Antibody design against a TRAM domain-containing protein

How does an antibody grip a surface that offers so many carboxylates and so little hydrophobic area? That was the problem posed by this site on a TRAM domain-containing protein, where acidic loops ran beside a short, equally acidic helix. Charged groups give up water reluctantly, so burying one generally requires a well-placed partner. All structures and outcomes here came from computer prediction and may differ from real binding.

The target sequence: MTDRSGTYTVVEPCNDHGTTTLREHPRNSTVHVVEYGDSEVESALSDLDAGTVVRVELEREGRRGNAWRAETAQPVSADPA

The starting antibody Fv: VH: QVQLVQSGAEVKKPGSSVKVSCKASGGSIRNKAISWVRQAPGQGLEWMGWILPKSGTTNYAQKFQGRVIITADESSNTAYMELNSLKSEDTAVYYCAKNIRYGREYDGEILLNRIEIWGQGTMVTVSS VL: DIVLTQTPLSLPVSLGDQASISCRSSQSLLDDDGDNYLHWYLQKPGQSPKLLIYKGSRRASGVPDRFSGSGSGTDFTLKISRVEAEDLGVYFCSQTLQSDLITFGAGTKLELK

Computed backbone of the complex, before any changes:
Amino acid sequence: MTDRSGTYTVVEPCNDHGTTTLREHPRNSTVHVVEYGDSEVESALSDLDAGTVVRVELEREGRRGNAWRAETAQPVSADPA
Amino acid sequence: QVQLVQSGAEVKKPGSSVKVSCKASGGSIRNKAISWVRQAPGQGLEWMGWILPKSGTTNYAQKFQGRVIITADESSNTAYMELNSLKSEDTAVYYCAKNIRYGREYDGEILLNRIEIWGQGTMVTVSS
Amino acid sequence: DIVLTQTPLSLPVSLGDQASISCRSSQSLLDDDGDNYLHWYLQKPGQSPKLLIYKGSRRASGVPDRFSGSGSGTDFTLKISRVEAEDLGVYFCSQTLQSDLITFGAGTKLELK
């Protein structure tokens, strides 16, 4: 499994099927979070609006397919508007 | 850290209804999954149903279909469980609980993961 | 329906003992994604249940490493390597493989001899 960690932007918050879509900053690759390490991680991601910047640690989830598990998530302070 | 705080104990007569509230703090219920589970005195745990507050989607255990109504109000961050036509065997502690979400790509079916956060429970006693 | 059968229903122990609790499912809980949708909870007297193990073997946050889960498919085991007083209570297994029929085992009471 390949771990990824870094700064991401929320593209789509947790949808009805439990998936959160993130875009890696600055590389702009898209990842889909399908599993959450615990309730704190879940809340840190699912309570955010699209466009919010977060720092996350991700692990690949499952045997096959492109699925990620968020092990940590920490919202980054909003930059000046 | 999400916490679930439930309404207080209730004593009800047979044939009446009860509505238990479950208020969340430390996070929004909007994108979460909320289950209701009951436990009769000295007995095991019995799942009653769940709700996804964002869409209002519910799923009820067959035993309770037609008697239970689960709702959520995002503006007050509160979920509710209403059980109608109460009988003495409905005497139990009623728990609200938050399941961890997970994305499982399978025919669009909504699936739940483990329960991680439980409310403190609400004792409902049904007696003549 | 998926029926979960726990054995034993009562497990008397001395502090420091190893304890082992079984949960057997009437149907396989192993999903096509390779995960088992079987979870373990502890309910101490007068308290709400608390998650210990999820998906058969994954330890929940804050759960001591003396708790371990094993098994796959239909046969699952929860082990406590060295029982402490705070571990006493009723242990439940639960399955979430079926979203419209979540079920629990009857429970195993871990109690002092």

Numbering is sequential along each chain. Antibody residues are marked VH or VL, and unmarked residues belong to the target. The starting design served as the first lead.

Design 1. The changes were VH G108D + VL D33E. VH Gly108 had hydrogen-bonded to His17 through its backbone, while VL Asp33 grazed Gly62 and Arg63. With this pair, the binder was predicted to bind about as avidly as before. VH Asp108 kept the backbone bond, which needed no particular side chain, and the longer VL Glu33 reached the backbone of Arg63, to no evident benefit. Neither change was kept.

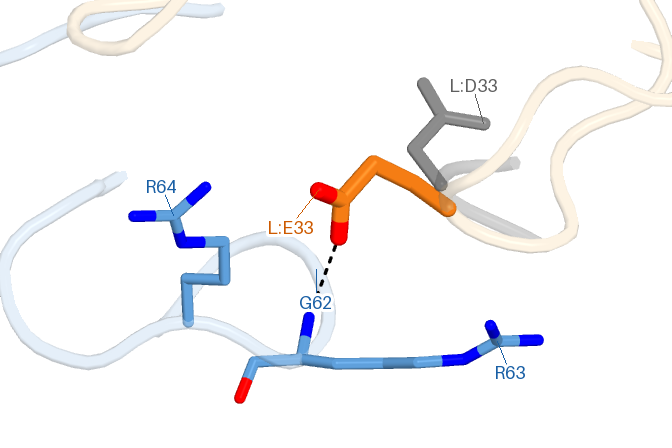
VL D33E is shown near Gly62, Arg63 and Arg64, with the old side chain gray, the new one orange and target residues blue. In every panel, a dashed line is a polar contact in that particular model; only those that persist from model to model count as bonds in the text.

Design 2. In VH Y102I + VH E116K, the tyrosine had brushed His17, Gly18, Val34 and Glu35, and the glutamate had rested against Asp38 and hydrogen-bonded to Ser39. The complex was expected to be far less stable than the current lead's. No reliable pose emerged. Lysine cannot accept hydrogen bonds as glutamate does, but losing the aromatic ring could also have been responsible.

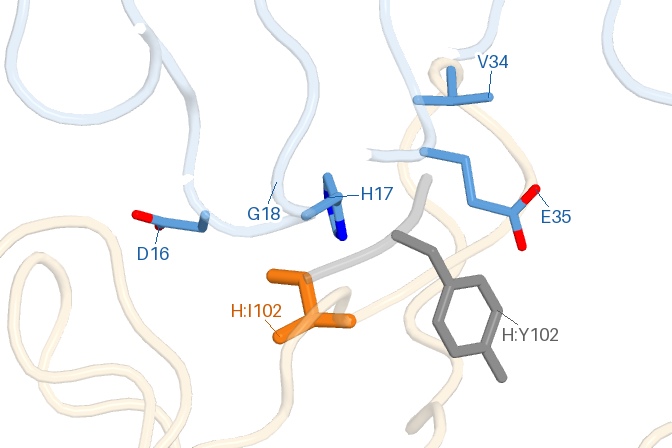
VH Y102I is shown with Asp16, His17, Gly18, Val34 and Glu35.

Design 3. Next came VH S28Y + VH R104G. The serine's backbone had bonded to Asp47, and the arginine had only skimmed His17. This variant was predicted to bind more weakly than the current lead. Its placement was uncertain, and the old contacts offered little explanation, though an extra glycine might have loosened CDR-H3.

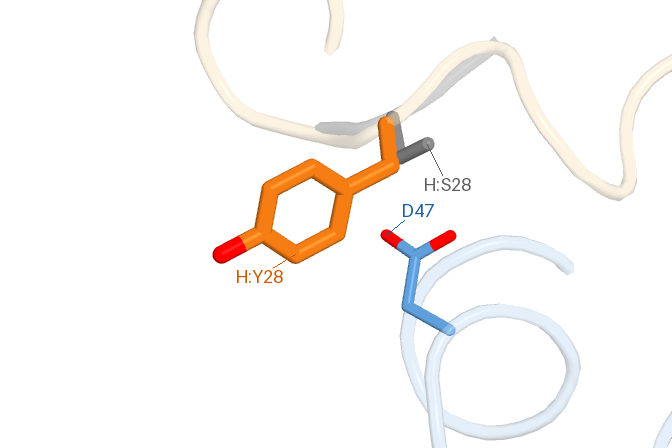
VH S28Y is shown beside Asp47.

Design 4. VH G103P + VH E116N altered the glycine that paired backbone to backbone with Val34, along with the glutamate at Asp38 and Ser39. The binder was predicted to bind far less avidly, and the model could not dock it convincingly. Proline lacks an amide hydrogen and restricts the backbone, so it may have broken the pairing, although neither change was tested alone.

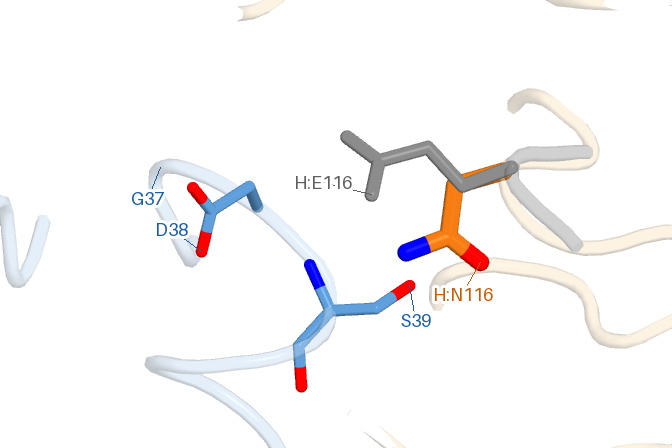
VH E116N is shown with Gly37, Asp38 and Ser39, with the variant laid onto the earlier design's pose.

Design 5. VH Y102W + VH G103L enlarged both the lightly touching tyrosine and the glycine bonded to Val34. The modelled complex was much less stable, with no dependable binding geometry. Where two backbones approached so closely, there may have been no room for the added bulk.

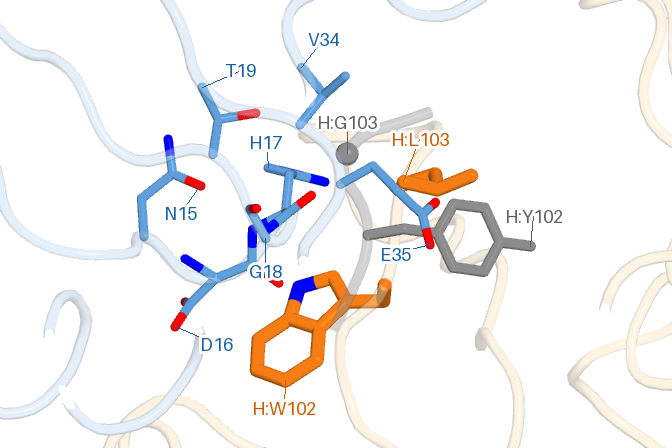
VH Y102W + VH G103L is shown with Asn15 through Thr19, Val34 and Glu35, overlaid on the earlier design's pose.

Design 6. In VH R114L + VH I117L, the arginine had formed a salt bridge with Glu35 and hydrogen bonds to the backbone of Tyr36 and Gly37, while the isoleucine lay against Ser39. Predicted binding was far weaker than the current lead's, and the pose was unresolved. Leucine could replace none of the arginine's polar interactions, making that change the likelier cause.

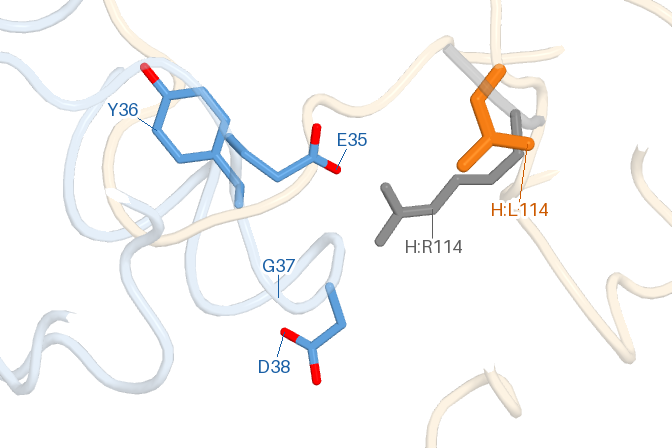
VH R114L is shown with Glu35, Tyr36, Gly37 and Asp38, overlaid on the earlier design's pose.

Design 7. VH G103R + VL Y54L replaced the glycine at Val34 and a framework tyrosine hydrogen-bonded to Arg69. The binder was expected to bind much less avidly, and no trustworthy pose was found. Even a positive side chain may have been too large at VH 103, though the lost tyrosine hydroxyl could have contributed.

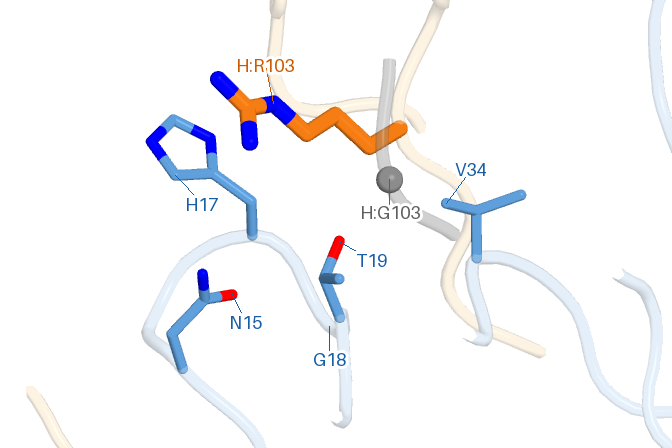
VH G103R is shown with Asn15, His17, Gly18, Thr19 and Val34.

Design 8. In VH N113K + VL K55T, the asparagine had hydrogen-bonded to Glu35, and the lysine had formed salt bridges with Glu35 and Glu61. The computed complex was far less stable and lacked a settled pose. A lysine added on one chain apparently could not replace one removed from the other, perhaps because it crowded Glu35.

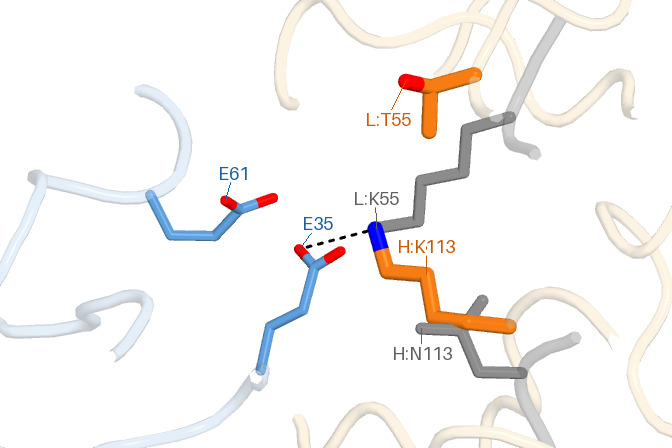
VH N113K + VL K55T is shown with Glu35 and Glu61.

Design 9. VH K54N stood alone, replacing a lysine in glancing contact with Cys14, Asn15 and Asp16. The variant was predicted to bind more weakly than the current lead. The asparagine made no lasting contact, and gains elsewhere, including a salt bridge from VH Arg30 to Asp49, did not compensate. The lysine's reach, or its charge near Asp16, probably mattered. The starting design remained the lead.

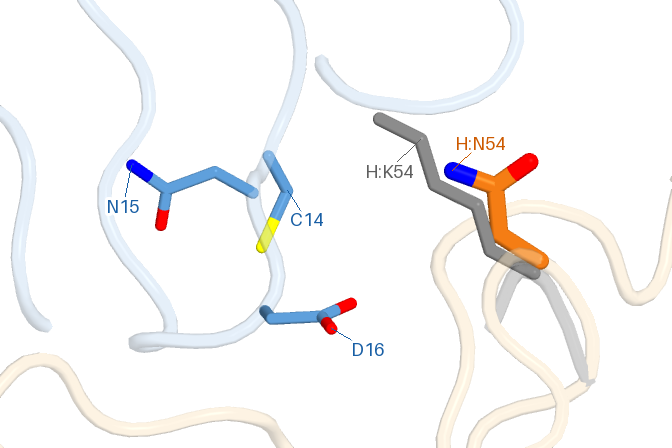
VH K54N is shown with Cys14, Asn15 and Asp16.

Design 10. VL D35Y replaced a CDR-L1 aspartate that sat close to the like-charged Glu61. With this change, the binder was predicted to bind more avidly. The tyrosine lay against Glu61 and Gly62 and hydrogen-bonded to the Gly62 backbone, while VH Arg101 and VH Tyr102 gained packing with Tyr36 and Glu35, respectively. Relief of repulsion and the added contact probably both helped. This became the current lead.

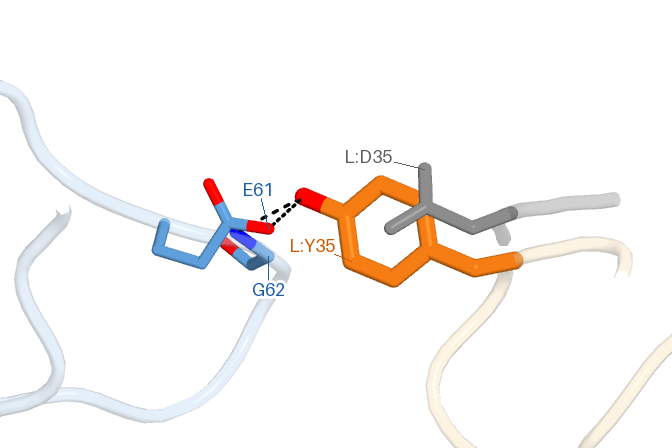
VL D35Y is shown with Glu61 and Gly62.

Design 11. In VH K54R + VH L111Y, the lysine had just reached Cys14, and the leucine had no steady contact. The complex was expected to be about as stable as before. The arginine bonded to the Cys14 backbone and leaned on Asn15, while the new tyrosine stayed clear of the target. Keeping a long, positive side chain at VH 54 seemed sufficient, and the lead was unchanged.

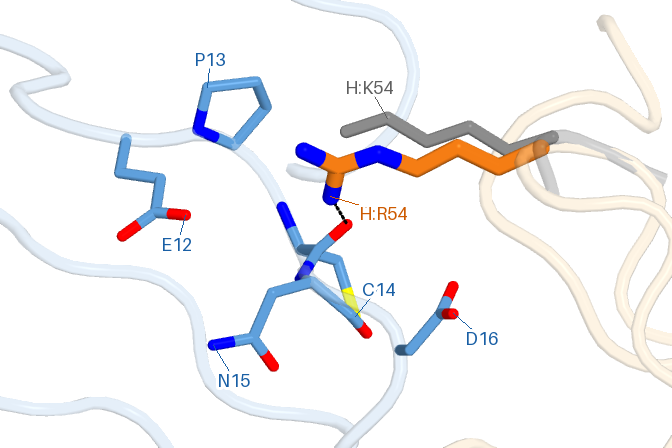
VH K54R is shown with Glu12, Pro13, Cys14, Asn15 and Asp16.

Design 12. VH S28R + VH N99I changed the serine whose backbone bonded to Asp47 and an asparagine in faint contact with Glu42. Predicted binding was stronger than the current lead's. The arginine kept the backbone bond and added packing against Asp47, while the isoleucine remained peripheral. VH Val2 and VH Gly26 gained contacts with the helix, and VH Lys32 lost several, including its salt bridge to Asp47. Arginine plausibly suited this acidic patch, but the credit could not be divided. Both changes were carried forward.

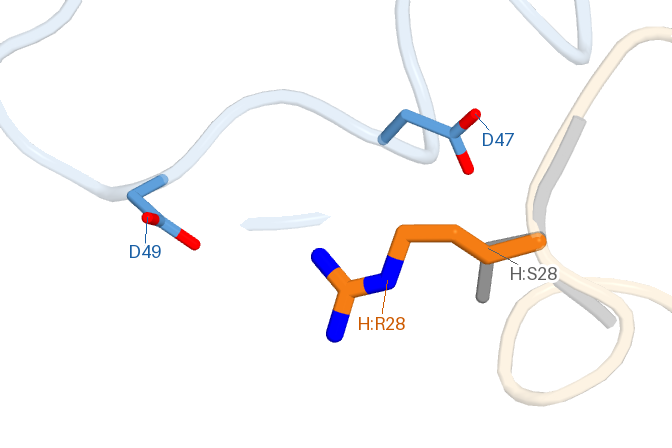
VH S28R is shown with Asp47 and Asp49.

Design 13. In VH E109Q + VH R114Q, the glutamate had grazed His17, and the arginine had held Glu35 and the adjoining backbone. The binder was predicted to bind far less avidly, with no credible pose. Together with design 6, this suggested that VH 114 needed arginine's charge and reach, which even polar glutamine lacked.

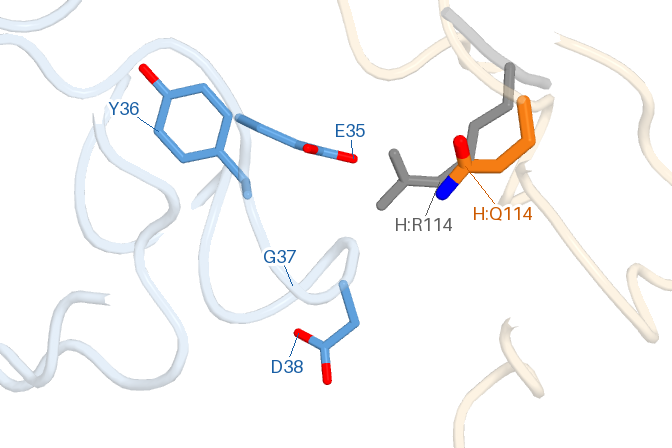
VH R114Q is shown with Glu35, Tyr36, Gly37 and Asp38.

Design 14. VH N113S + VL Y35R replaced the asparagine bonded to Glu35 and the tyrosine contacting Glu61 and Gly62. The modelled complex was more stable. Serine preserved the Glu35 hydrogen bond, and arginine formed a salt bridge with Glu61, despite lying near the positive Arg69. That bridge was a likely contributor, although the serine and shifting contacts around Asp16 and His17 might also have helped. This became the current lead.

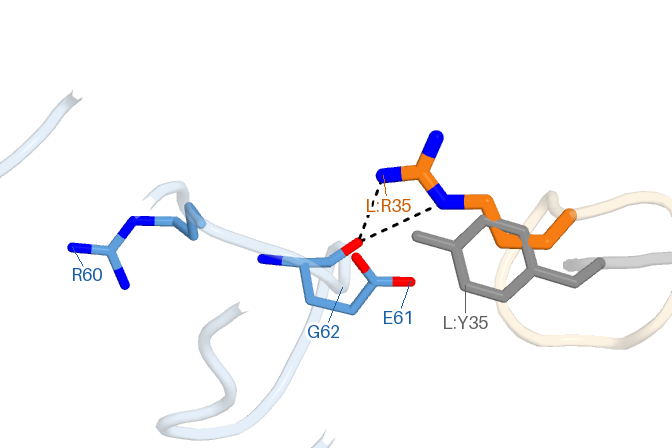
VL Y35R is shown with Arg60, Glu61 and Gly62.

Design 15. In VH K32Q + VH Y106R, the lysine by now hydrogen-bonded to Ser43, and the tyrosine had no persistent contact. The variant was expected to bind more strongly than the current lead. Glutamine kept the Ser43 bond, the arginine found no steady partner, and VH Val2 and VH Gly26 lost some helix contacts. The contacts therefore did not explain the gain. Both changes were retained.

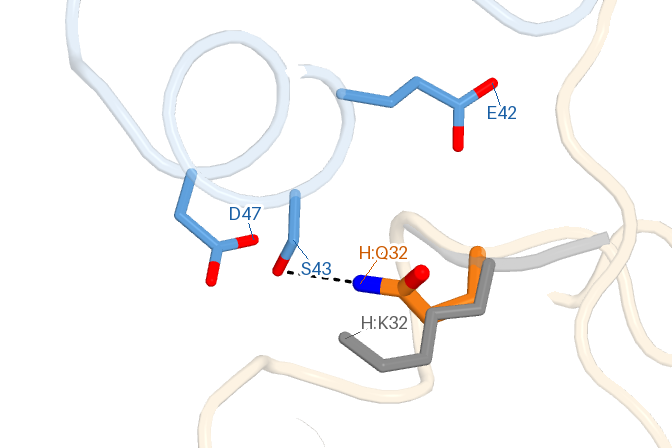
VH K32Q is shown with Glu42, Ser43 and Asp47.

Design 16. VH E116N + VH I117T changed the glutamate at Asp38 and Ser39 and the isoleucine resting on Ser39. The binder was predicted to bind much as before. Both new side chains hydrogen-bonded to Ser39, perhaps offsetting the lost packing. Asparagine was thus tolerable here, which pointed toward the proline as the trouble in design 4. The pair was not kept.

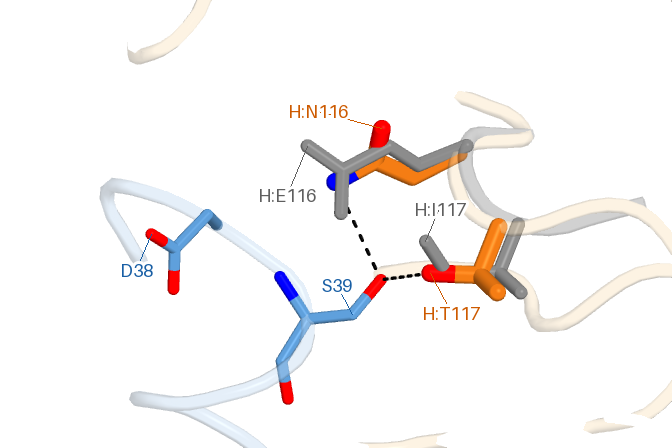
VH E116N + VH I117T is shown with Asp38 and Ser39.

The best design overall was design 15, with a confidently modelled interface and predicted binding far stronger than the start's. It carried VH S28R + VH K32Q + VH N99I + VH Y106R + VH N113S + VL D35R.

Its sequence: VH: QVQLVQSGAEVKKPGSSVKVSCKASGGRIRNQAISWVRQAPGQGLEWMGWILPKSGTTNYAQKFQGRVIITADESSNTAYMELNSLKSEDTAVYYCAKIIRYGRERDGEILLSRIEIWGQGTMVTVSS VL: DIVLTQTPLSLPVSLGDQASISCRSSQSLLDDDGRNYLHWYLQKPGQSPKLLIYKGSRRASGVPDRFSGSGSGTDFTLKISRVEAEDLGVYFCSQTLQSDLITFGAGTKLELK

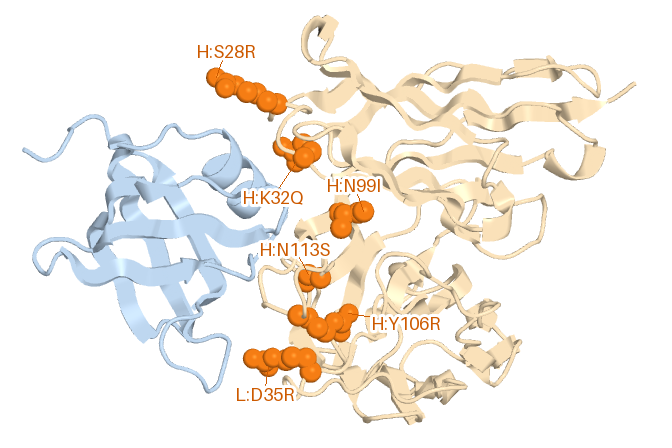
The whole final complex is shown with the target pale blue, the binder pale orange and side chains that differ from the start as orange spheres.

What, then, did this target want? The predictions favored positive side chains placed directly against its carboxylates: VH Arg114 and VL Lys55 at Glu35, VL Arg35 and VL Arg58 at Glu61, VH Lys98 at Glu42, and VH Arg101 at Asp16 and Glu42. They also favored a long, positive residue at VH 54 and, less certainly, arginine at VH 28. Around these, they favored glycine at VH 103 for backbone pairing with Val34, an aromatic VH Tyr102, a small hydrogen-bonding residue at VH 113, and a hydrogen-bond acceptor at VH 116 facing Ser39.

The predictions argued against an acid at VL 35, proline or bulk at VH 103, and neutral replacements for VH Arg114, VL Lys55 or VH Lys54. Most of that evidence came from paired changes, and only VL D35Y and VH K54N were isolated. Added positive charge was no general remedy, since it also appeared in designs that fared poorly. The modelled interface favored charge that could reach a partner while leaving the close backbone fit undisturbed.